Client: What is the target, and where does the antibody sit?

Consultant: It is a glutaredoxin from Rhizobium. The site spans several helices, an acidic stretch and neighboring loops and strands. Every structure and outcome here is a computed prediction, with no experiment behind it.

Client: Here is the target sequence: MSTTQFTPIIYSKIGCPYCIKLRIFLLEAGLIDRVTFVEGKTPEEHDQLAEFLTKRIGRASFPTGEISPDNYLPESDDLVDHFASIGVVDPQKLPTYQAFSGALLPRLQEFYREYSELKKLQQAK

And the starting antibody Fv: VH: EVQLVESGGGLVQPGRSLKLSCLASGSNFSNMPLKWIRQAPGKGLEWVASISAEGGYEYYADTVKGRFTISRDNARNTLYLQMTSLRSEDTALYYCAARDRRQSYRGFKFWGPGTVVTVSS VL: EIVLTQSPTTMAASPGEKVTLNCLASSSDNLFTWYQQKSGASPKLWIYGTSNLASGVPNRFSGSGSGTSYSLAISSMEAEDVATYYCLHLIPSRPTTFGAGTKLELK

The two are predicted to dock like this:
Amino acid sequence: MSTTQFTPIIYSKIGCPYCIKLRIFLLEAGLIDRVTFVEGKTPEEHDQLAEFLTKRIGRASFPTGEISPDNYLPESDDLVDHFASIGVVDPQKLPTYQAFSGALLPRLQEFYREYSELKKLQQAK
Amino acid sequence: EVQLVESGGGLVQPGRSLKLSCLASGSNFSNMPLKWIRQAPGKGLEWVASISAEGGYEYYADTVKGRFTISRDNARNTLYLQMTSLRSEDTALYYCAARDRRQSYRGFKFWGPGTVVTVSS
Amino acid sequence: EIVLTQSPTTMAASPGEKVTLNCLASSSDNLFTWYQQKSGASPKLWIYGTSNLASGVPNRFSGSGSGTSYSLAISSMEAEDVATYYCLHLIPSRPTTFGAGTKLELK
């Protein structure tokens, strides 16, 4: 057993549905205490995190995990699969995660698309 | 219930270029990570390239890095593979593959029938 | 990065015979997926998450493993099981490594 450990860091922003998807998975899987969240809560904090990630991996997206020192893994689904493998947990057997990821999140995406379409129609008038 | 159909394969000479397409039917294409996987005649499966869903991150096998470019057009539900500086070793059946987005942990359930690329002089 | 070594390269089995195919990984950090490919067809997802059967896979198939050693087993060989079987480690967006495959033939 190593005395040197790295706790993975999840870079997130408040209100990001994909960040919430990952957090729900970690909570329901019992893995939340194995990571540290660094969350941008203001536009300024978000911009600082985006600049930090861009300098390291060429672009910013949220969530992004630093899964070992200077080793960055973007994409919420990749992070779910990574931690599912470590924790030997099948995300398909987590009903709260599945309800959010499979039902609520797609509906939220539909609302965003509908809003964007209405905004375009309003601007065209 | 995603259906994938590849196209754009053909016979080309070494050093030339070819662009493959993979048209997806079904909803939520934009939420799917996608891969190109190839199989040379009589050989095993070889991963070529991947593109992520959320951030558009691209990954390439060492054997194609610098020569191939993966891209996606979510408005057209189409995945692309731009191949340049083709070599005889690139001769293969090229598959596109997609994951069931609701079933992360489950691998790539959806595969097209493939499109054949032959690189020969 | 991760190297997957499948053994044997080719295997023949009689109807009713028990079959075990092996996949050895260079790293222990990943869950494994198995694909079945019949001649002239696209690969089919067969076993995921090390031990879960994909939809439509007969119950005579099973998957197991831990650490660096993983296997696919058939409790009783049938003619329709003739195929090449590939293991791979799964991260959806990241690099994917396939094993070289095991060709299973009817004896």

Consultant: Numbering runs sequentially along each chain. Antibody residues are marked heavy or light, and unmarked ones belong to the target. The baseline is the best design so far.

Client: How does a candidate with heavy Tyr57→Lys and Arg106→Phe, plus light Asn30→Lys and Arg94→Leu, fare?

Consultant: It underperforms badly in silico. In the baseline, heavy Tyr57 in CDR-H2 lies against Ile57, Arg59, Pro74 and Glu75 and hydrogen-bonds to Ser61. Heavy Arg106 touches Gln92, light Asn30 grazes Ser85, and light Arg94 bonds to Tyr72's backbone, which a leucine side chain cannot do. The candidate has no reliable pose, so its contacts are unknown.

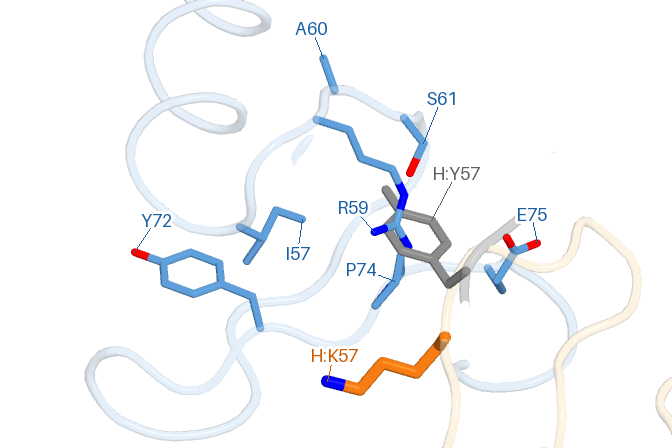
Heavy Tyr57→Lys near Arg59, Ser61 and Glu75, with the old side chain gray, the new one orange and target residues blue. Here and below, any dashes link polar atoms that lie close in one sampled model; the text counts only contacts that most of the models share.

Client: What about light Pro92→Tyr and Ser93→Thr in CDR-L3?

Consultant: That pair underperforms in silico. Light Pro92 rests on Asp81, and light Ser93 bonds to Asp78 through both backbone and side chain. Threonine keeps the hydroxyl but adds a methyl that might crowd it, though the pose is too uncertain to tell.

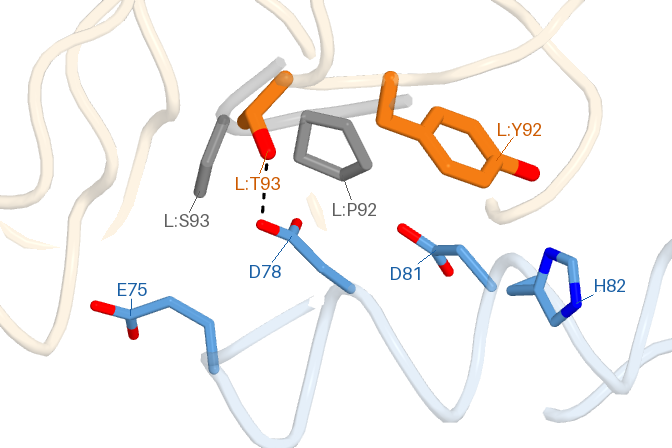
Light Pro92→Tyr and Ser93→Thr beside Glu75, Asp78 and Asp81.

Client: And light Pro92→Tyr with heavy Gln103→Pro?

Consultant: This also underperforms the baseline in silico. Heavy Gln103 in CDR-H3 leans on Gln92, and light Pro92 on Asp81. Moving prolines could reshape both loops, but no dependable pose emerges to explain the result.

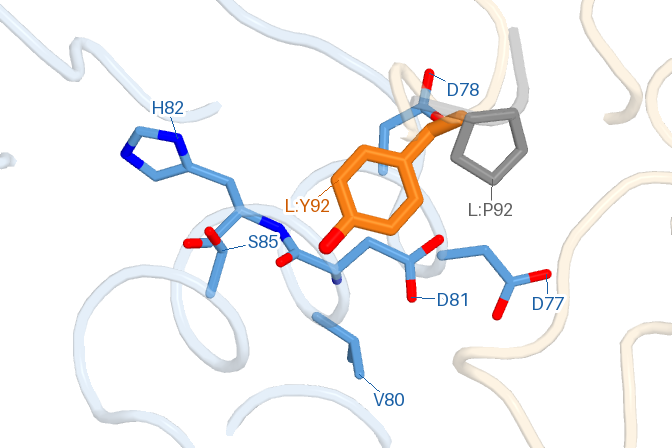
Light Pro92→Tyr laid onto the baseline pose, near Asp78, Asp81 and His82.

Client: Heavy Arg99→Lys with light Ser93→Thr?

Consultant: They underperform by a wide margin in silico. Heavy Arg99 in CDR-H3 forms salt bridges with Asp77 and Asp81, while light Ser93 holds Asp78. Lysine keeps the charge but may span the aspartates less well than arginine's broad tip. The placement is uncertain, so that remains a guess.

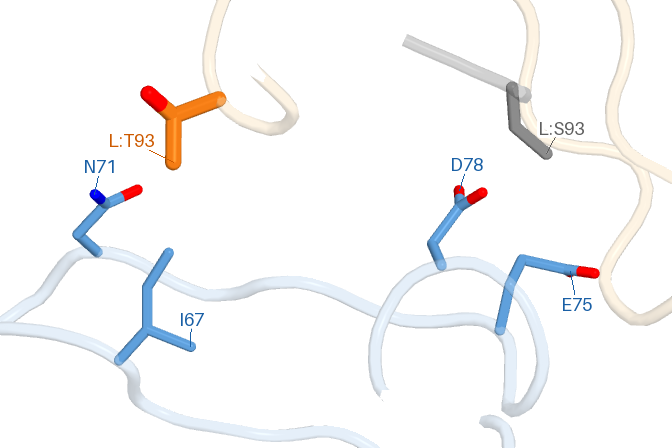
Light Ser93→Thr laid onto the baseline pose, near Glu75 and Asp78.

Client: What about heavy Ser52→Asn, Tyr59→His and Tyr105→Lys, with light Asp29→Ser?

Consultant: In silico, that underperforms heavily. Heavy Ser52 in CDR-H2 bonds to Glu75, and heavy Tyr105 in CDR-H3 covers Ala84, Asp90 and Pro91. Heavy Tyr59 only brushes Pro74, as light Asp29 does Ser85. Losing the ring at heavy 105 may matter, but no trustworthy pose shows it.

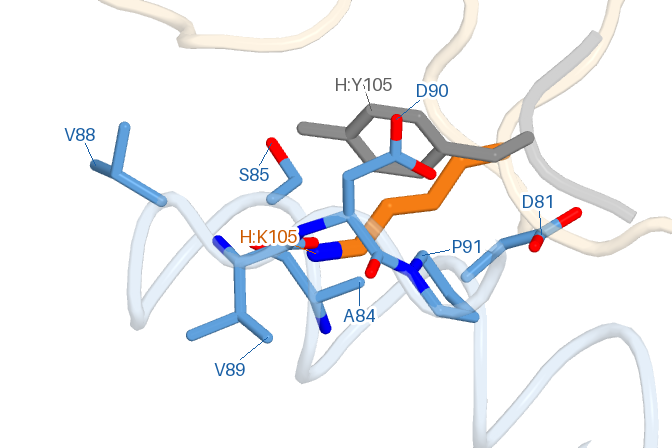
Heavy Tyr105→Lys laid onto the baseline pose, near Ala84, Asp90 and Pro91.

Client: Heavy Arg101→Phe and Ser104→Asn, both in CDR-H3?

Consultant: These outperform in silico and become the baseline. Both old residues only skim the target. Heavy Phe101 now packs against Pro106, a natural partner for an aromatic ring, and heavy Asn104 makes a backbone hydrogen bond to Gln92. Heavy Tyr105 leaves Asp90 and Pro91, a loss the gains seem to outweigh.

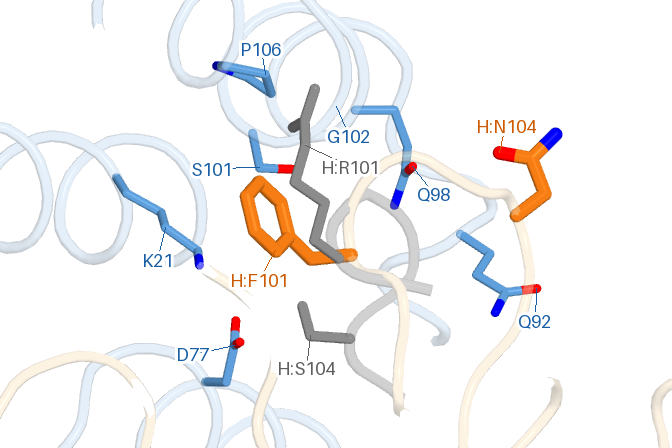
Heavy Arg101→Phe and Ser104→Asn near Gln92 and Pro106, with the old binder laid onto the new pose.

Client: What happens with heavy Gly55→Asp and light Pro92→Tyr?

Consultant: The candidate outperforms in silico, so both carry forward. In CDR-H2, heavy Gly55's backbone bonds to Arg59 and Glu75 give way to a salt bridge with Arg59, despite Glu75's like charge nearby. Light Pro92 has no stable contact by now, whereas tyrosine lies on Glu75 and bonds through its backbone to Asp78. Heavy Tyr59 also gains bonds to Arg59 and Glu75. The tyrosine mutation appears in earlier losing candidates, so its value may depend on context.

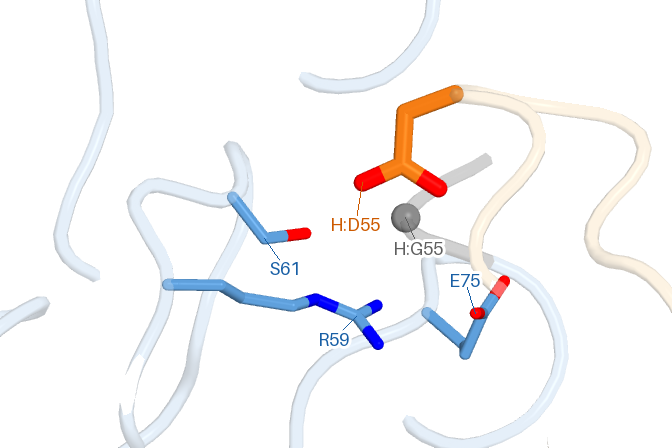
Heavy Gly55→Asp beside Arg59, Ser61 and Glu75.

Client: Heavy Glu54→Met with heavy Arg106→Leu?

Consultant: This underperforms sharply in silico. Heavy Glu54 in CDR-H2 fits against Tyr18, Glu75 and Ser76, bonding to Ser76's side chain and backbone. Methionine keeps only Tyr18. Leucine at heavy 106 touches Asp81 and Pro91 but gives up arginine's salt bridge to Asp81. The pose moves, plausibly because those polar anchors are gone.

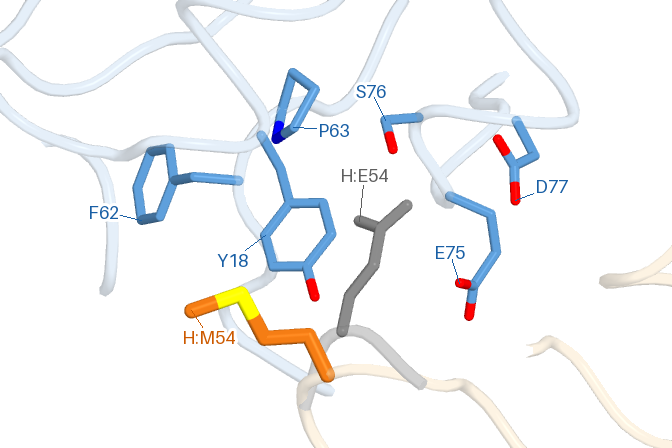
Heavy Glu54→Met among Tyr18, Glu75 and Ser76.

Client: And heavy Glu54→Thr with heavy Asn104→Asp?

Consultant: It falls far short, underperforming in silico. Threonine may be too short for heavy Glu54's bonds to Ser76. Heavy Asn104, which now packs against and bonds to Tyr97, would lose its donor group as aspartate. Neither idea can be checked without a credible pose.

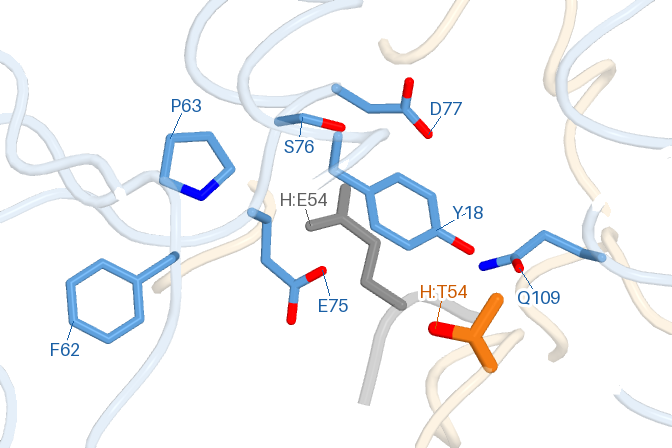
Heavy Glu54→Thr laid onto the baseline pose, near Tyr18 and Ser76.

Client: What about heavy Gln103→Pro and Asn104→Ser, with light Asp29→Val and Leu90→Gly?

Consultant: Together they outperform in silico and form the new baseline. Heavy Gln103 hardly reaches the target, but proline nestles against Tyr97, Gln98, Ser101 and Gly102, perhaps because its compact ring suits that helix face. Heavy 104, serine again, trades Tyr97 for Gln92. Light 29 makes no lasting contact either way, and light Gly90 merely grazes Asp78 and Asp81, while light Asn30 gains Ser85 and Asp81's backbone. The same proline is in an earlier losing candidate, so it cannot take sole credit.

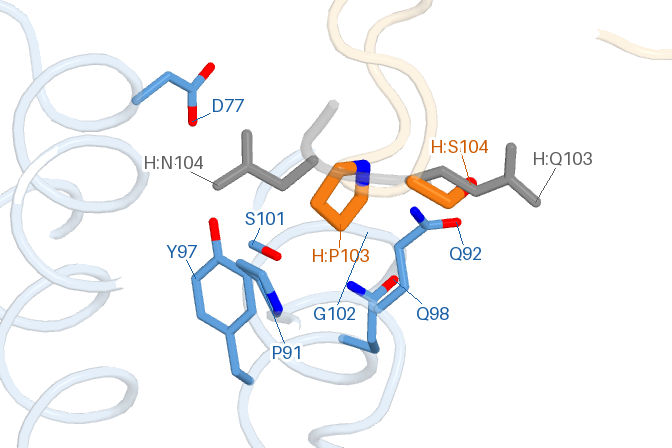
Heavy Gln103→Pro and Asn104→Ser near Gln92, Tyr97, Gln98 and Ser101.

Client: Heavy Ser104→Lys and light Ile91→Lys?

Consultant: The lysines underperform in silico. Heavy 104 goes from packing against Gln92 to brushing it, and light 91 in CDR-L3 loses its faint touch on Leu73 and Asp78. Light Arg94 also drops a bond to Asn71. Neither lysine finds a salt bridge, so the added charge seems to earn nothing.

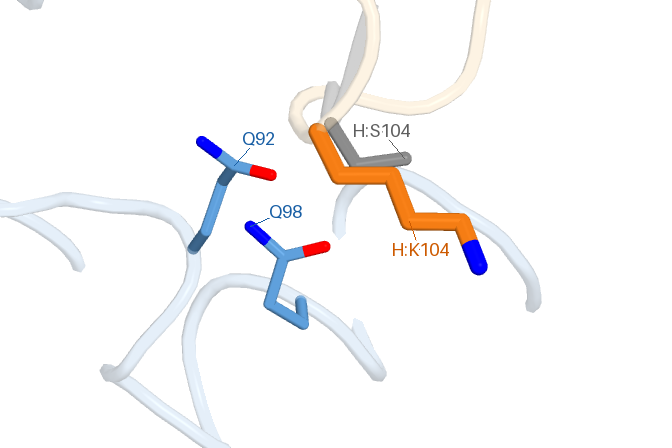
Heavy Ser104→Lys beside Gln92 and Gln98.

Client: How do heavy Tyr57→Trp and light Ser93→Gly do?

Consultant: They underperform markedly in silico. Tryptophan keeps tyrosine's contact with Arg59 and adds a bond to Ser61. Glycine retains the backbone bond to Asp78 but loses serine's side-chain bond and its packing against Pro74 and Glu75. That loss may be the cost, though tryptophan could contribute.

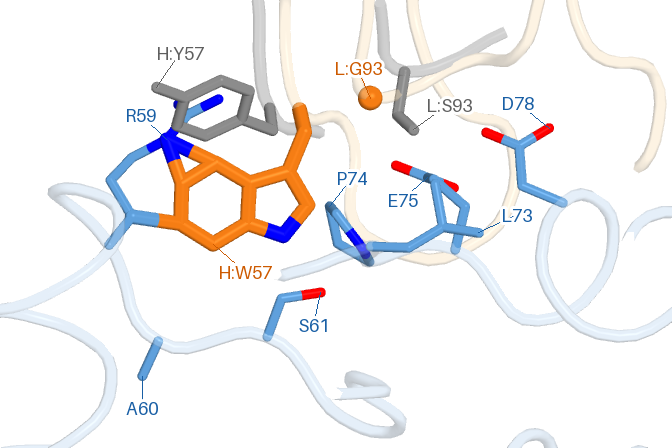
Heavy Tyr57→Trp and light Ser93→Gly near Arg59, Ser61 and Asp78.

Client: Heavy Asp55→Tyr with light Ser93→Val?

Consultant: In silico, the pair underperforms severely. Tyrosine spreads over Tyr18, Ser61, Phe62 and Glu75 but forfeits the Arg59 salt bridge. Valine, lacking serine's hydroxyl, scarcely reaches Asp78. The pose shifts, and heavy Tyr59 loses its bonds. Extra packing apparently cannot replace these polar contacts.

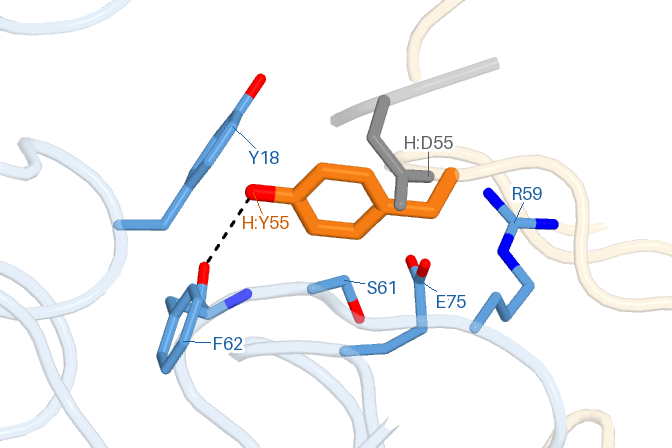
Heavy Asp55→Tyr among Tyr18, Arg59, Phe62 and Glu75.

Client: And heavy Glu54→Asp with heavy Pro103→Arg?

Consultant: That candidate underperforms greatly in silico. Aspartate preserves the Ser76 bonds, though it no longer packs against Glu75. Arginine abandons proline's patch from Tyr97 to Gly102 and rests on Gln92. The vacated patch looks the likelier cause, but neither mutation is tested alone.

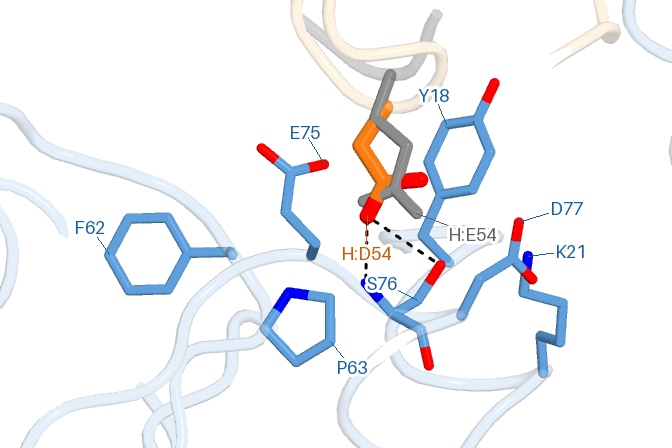
Heavy Glu54→Asp near Tyr18, Glu75 and Ser76.

Client: What about heavy Glu54→Arg, Tyr57→Trp and Tyr59→His, with light Leu31→Met?

Consultant: They underperform substantially in silico. Arginine bonds to Phe62's backbone instead of Ser76, and histidine loses tyrosine's bonds to Arg59 and Glu75. Tryptophan covers more surface, while light 31 in CDR-L1 loosens from Asp81. The pose changes and heavy Asp55's salt bridge breaks, suggesting that CDR-H2 works as a unit.

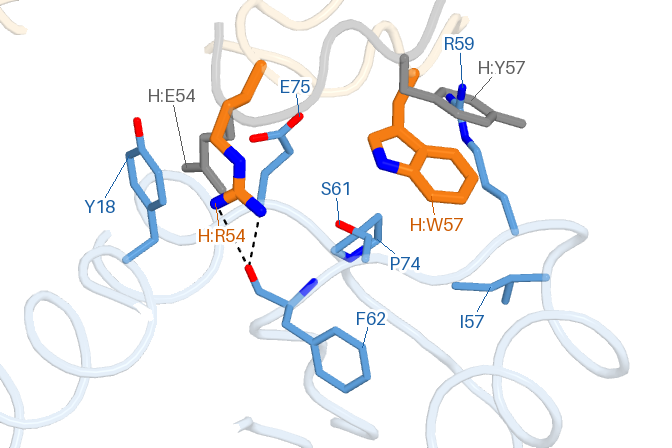
Heavy Glu54→Arg and Tyr57→Trp near Tyr18, Arg59, Phe62 and Glu75.

Client: Heavy Tyr57→Met and Phe101→Trp?

Consultant: These underperform considerably in silico. The new residues keep the old partners, Arg59 and Pro106 respectively, so their own contacts explain little. However, heavy Asp55 and Tyr59 both lose their bonds to Arg59. Perhaps tyrosine at heavy 57 helps position that arginine.

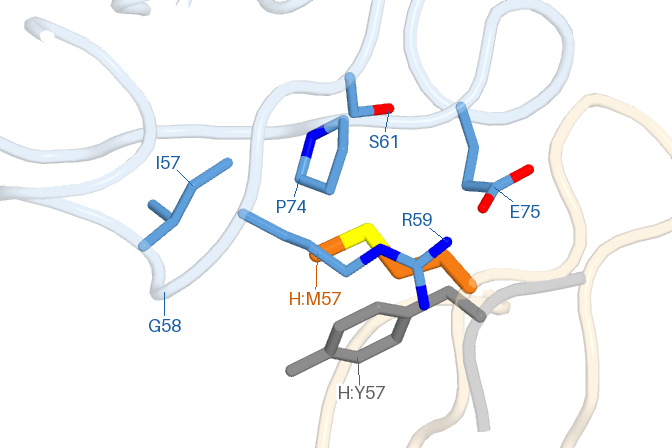
Heavy Tyr57→Met beside Arg59 and Ser61.

Client: And heavy Tyr59→Asp and Pro103→Val, with light Tyr92→Arg and Ser93→Asp?

Consultant: The set underperforms steeply in silico, and the pose shifts. Heavy 59 lets go of Arg59 and Glu75, and valine leaves proline's helix patch for Gln92. Light Arg92 swaps Glu75 and Asp78 for Leu73 and His82. Light Asp93 loses serine's contacts, possibly repelled by Asp78.

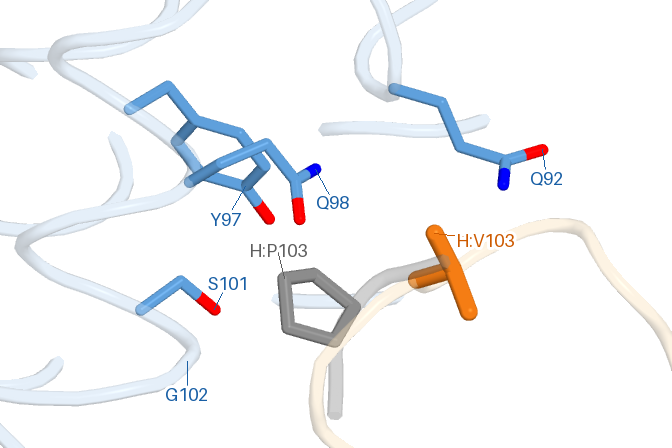
Heavy Pro103→Val near Gln92, Tyr97 and Gln98.

Client: Which design comes out best?

Consultant: The one carrying heavy Gly55→Asp, Arg101→Phe and Gln103→Pro, with light Asp29→Val, Leu90→Gly and Pro92→Tyr. It far outperforms the start in silico, with moderate confidence in its predicted interface.

Its sequence is: VH: EVQLVESGGGLVQPGRSLKLSCLASGSNFSNMPLKWIRQAPGKGLEWVASISAEDGYEYYADTVKGRFTISRDNARNTLYLQMTSLRSEDTALYYCAARDFRPSYRGFKFWGPGTVVTVSS VL: EIVLTQSPTTMAASPGEKVTLNCLASSSVNLFTWYQQKSGASPKLWIYGTSNLASGVPNRFSGSGSGTSYSLAISSMEAEDVATYYCLHGIYSRPTTFGAGTKLELK

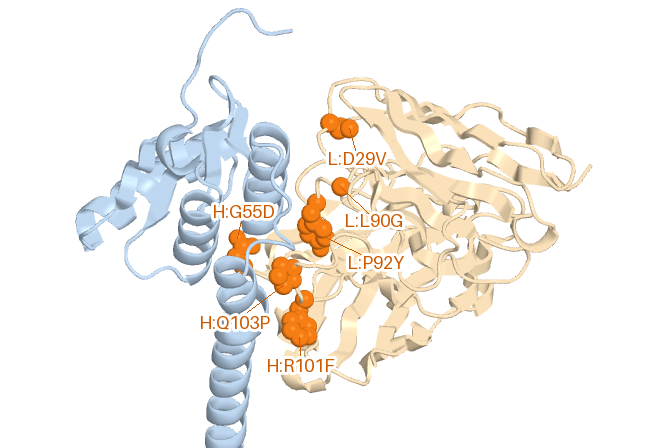
The final complex, target pale blue and binder pale orange, with side chains that differ from the start as orange spheres.

Client: So what does this target want from a binder?

Consultant: The predictions favor a polar network in CDR-H2: heavy Ser52 bonding to Glu75, Glu54 to Ser76, Asp55 paired with Arg59, and tyrosines at heavy 57 and 59 beside that arginine. On the acidic helix, they favor a small hydroxyl at light 93 for Asp78, tyrosine at light 92 against Glu75, and arginine at heavy 106 for Asp81. CDR-H3 does best with nonpolar rings, heavy Phe101 on Pro106 and heavy Pro103 against the Tyr97 helix.

They disfavor replacing heavy Glu54, heavy Tyr57 or light Ser93, trading polar bonds for bulk, and adding positive charge without a partner. Because mutations always come in groups here, these preferences are inferences about combinations.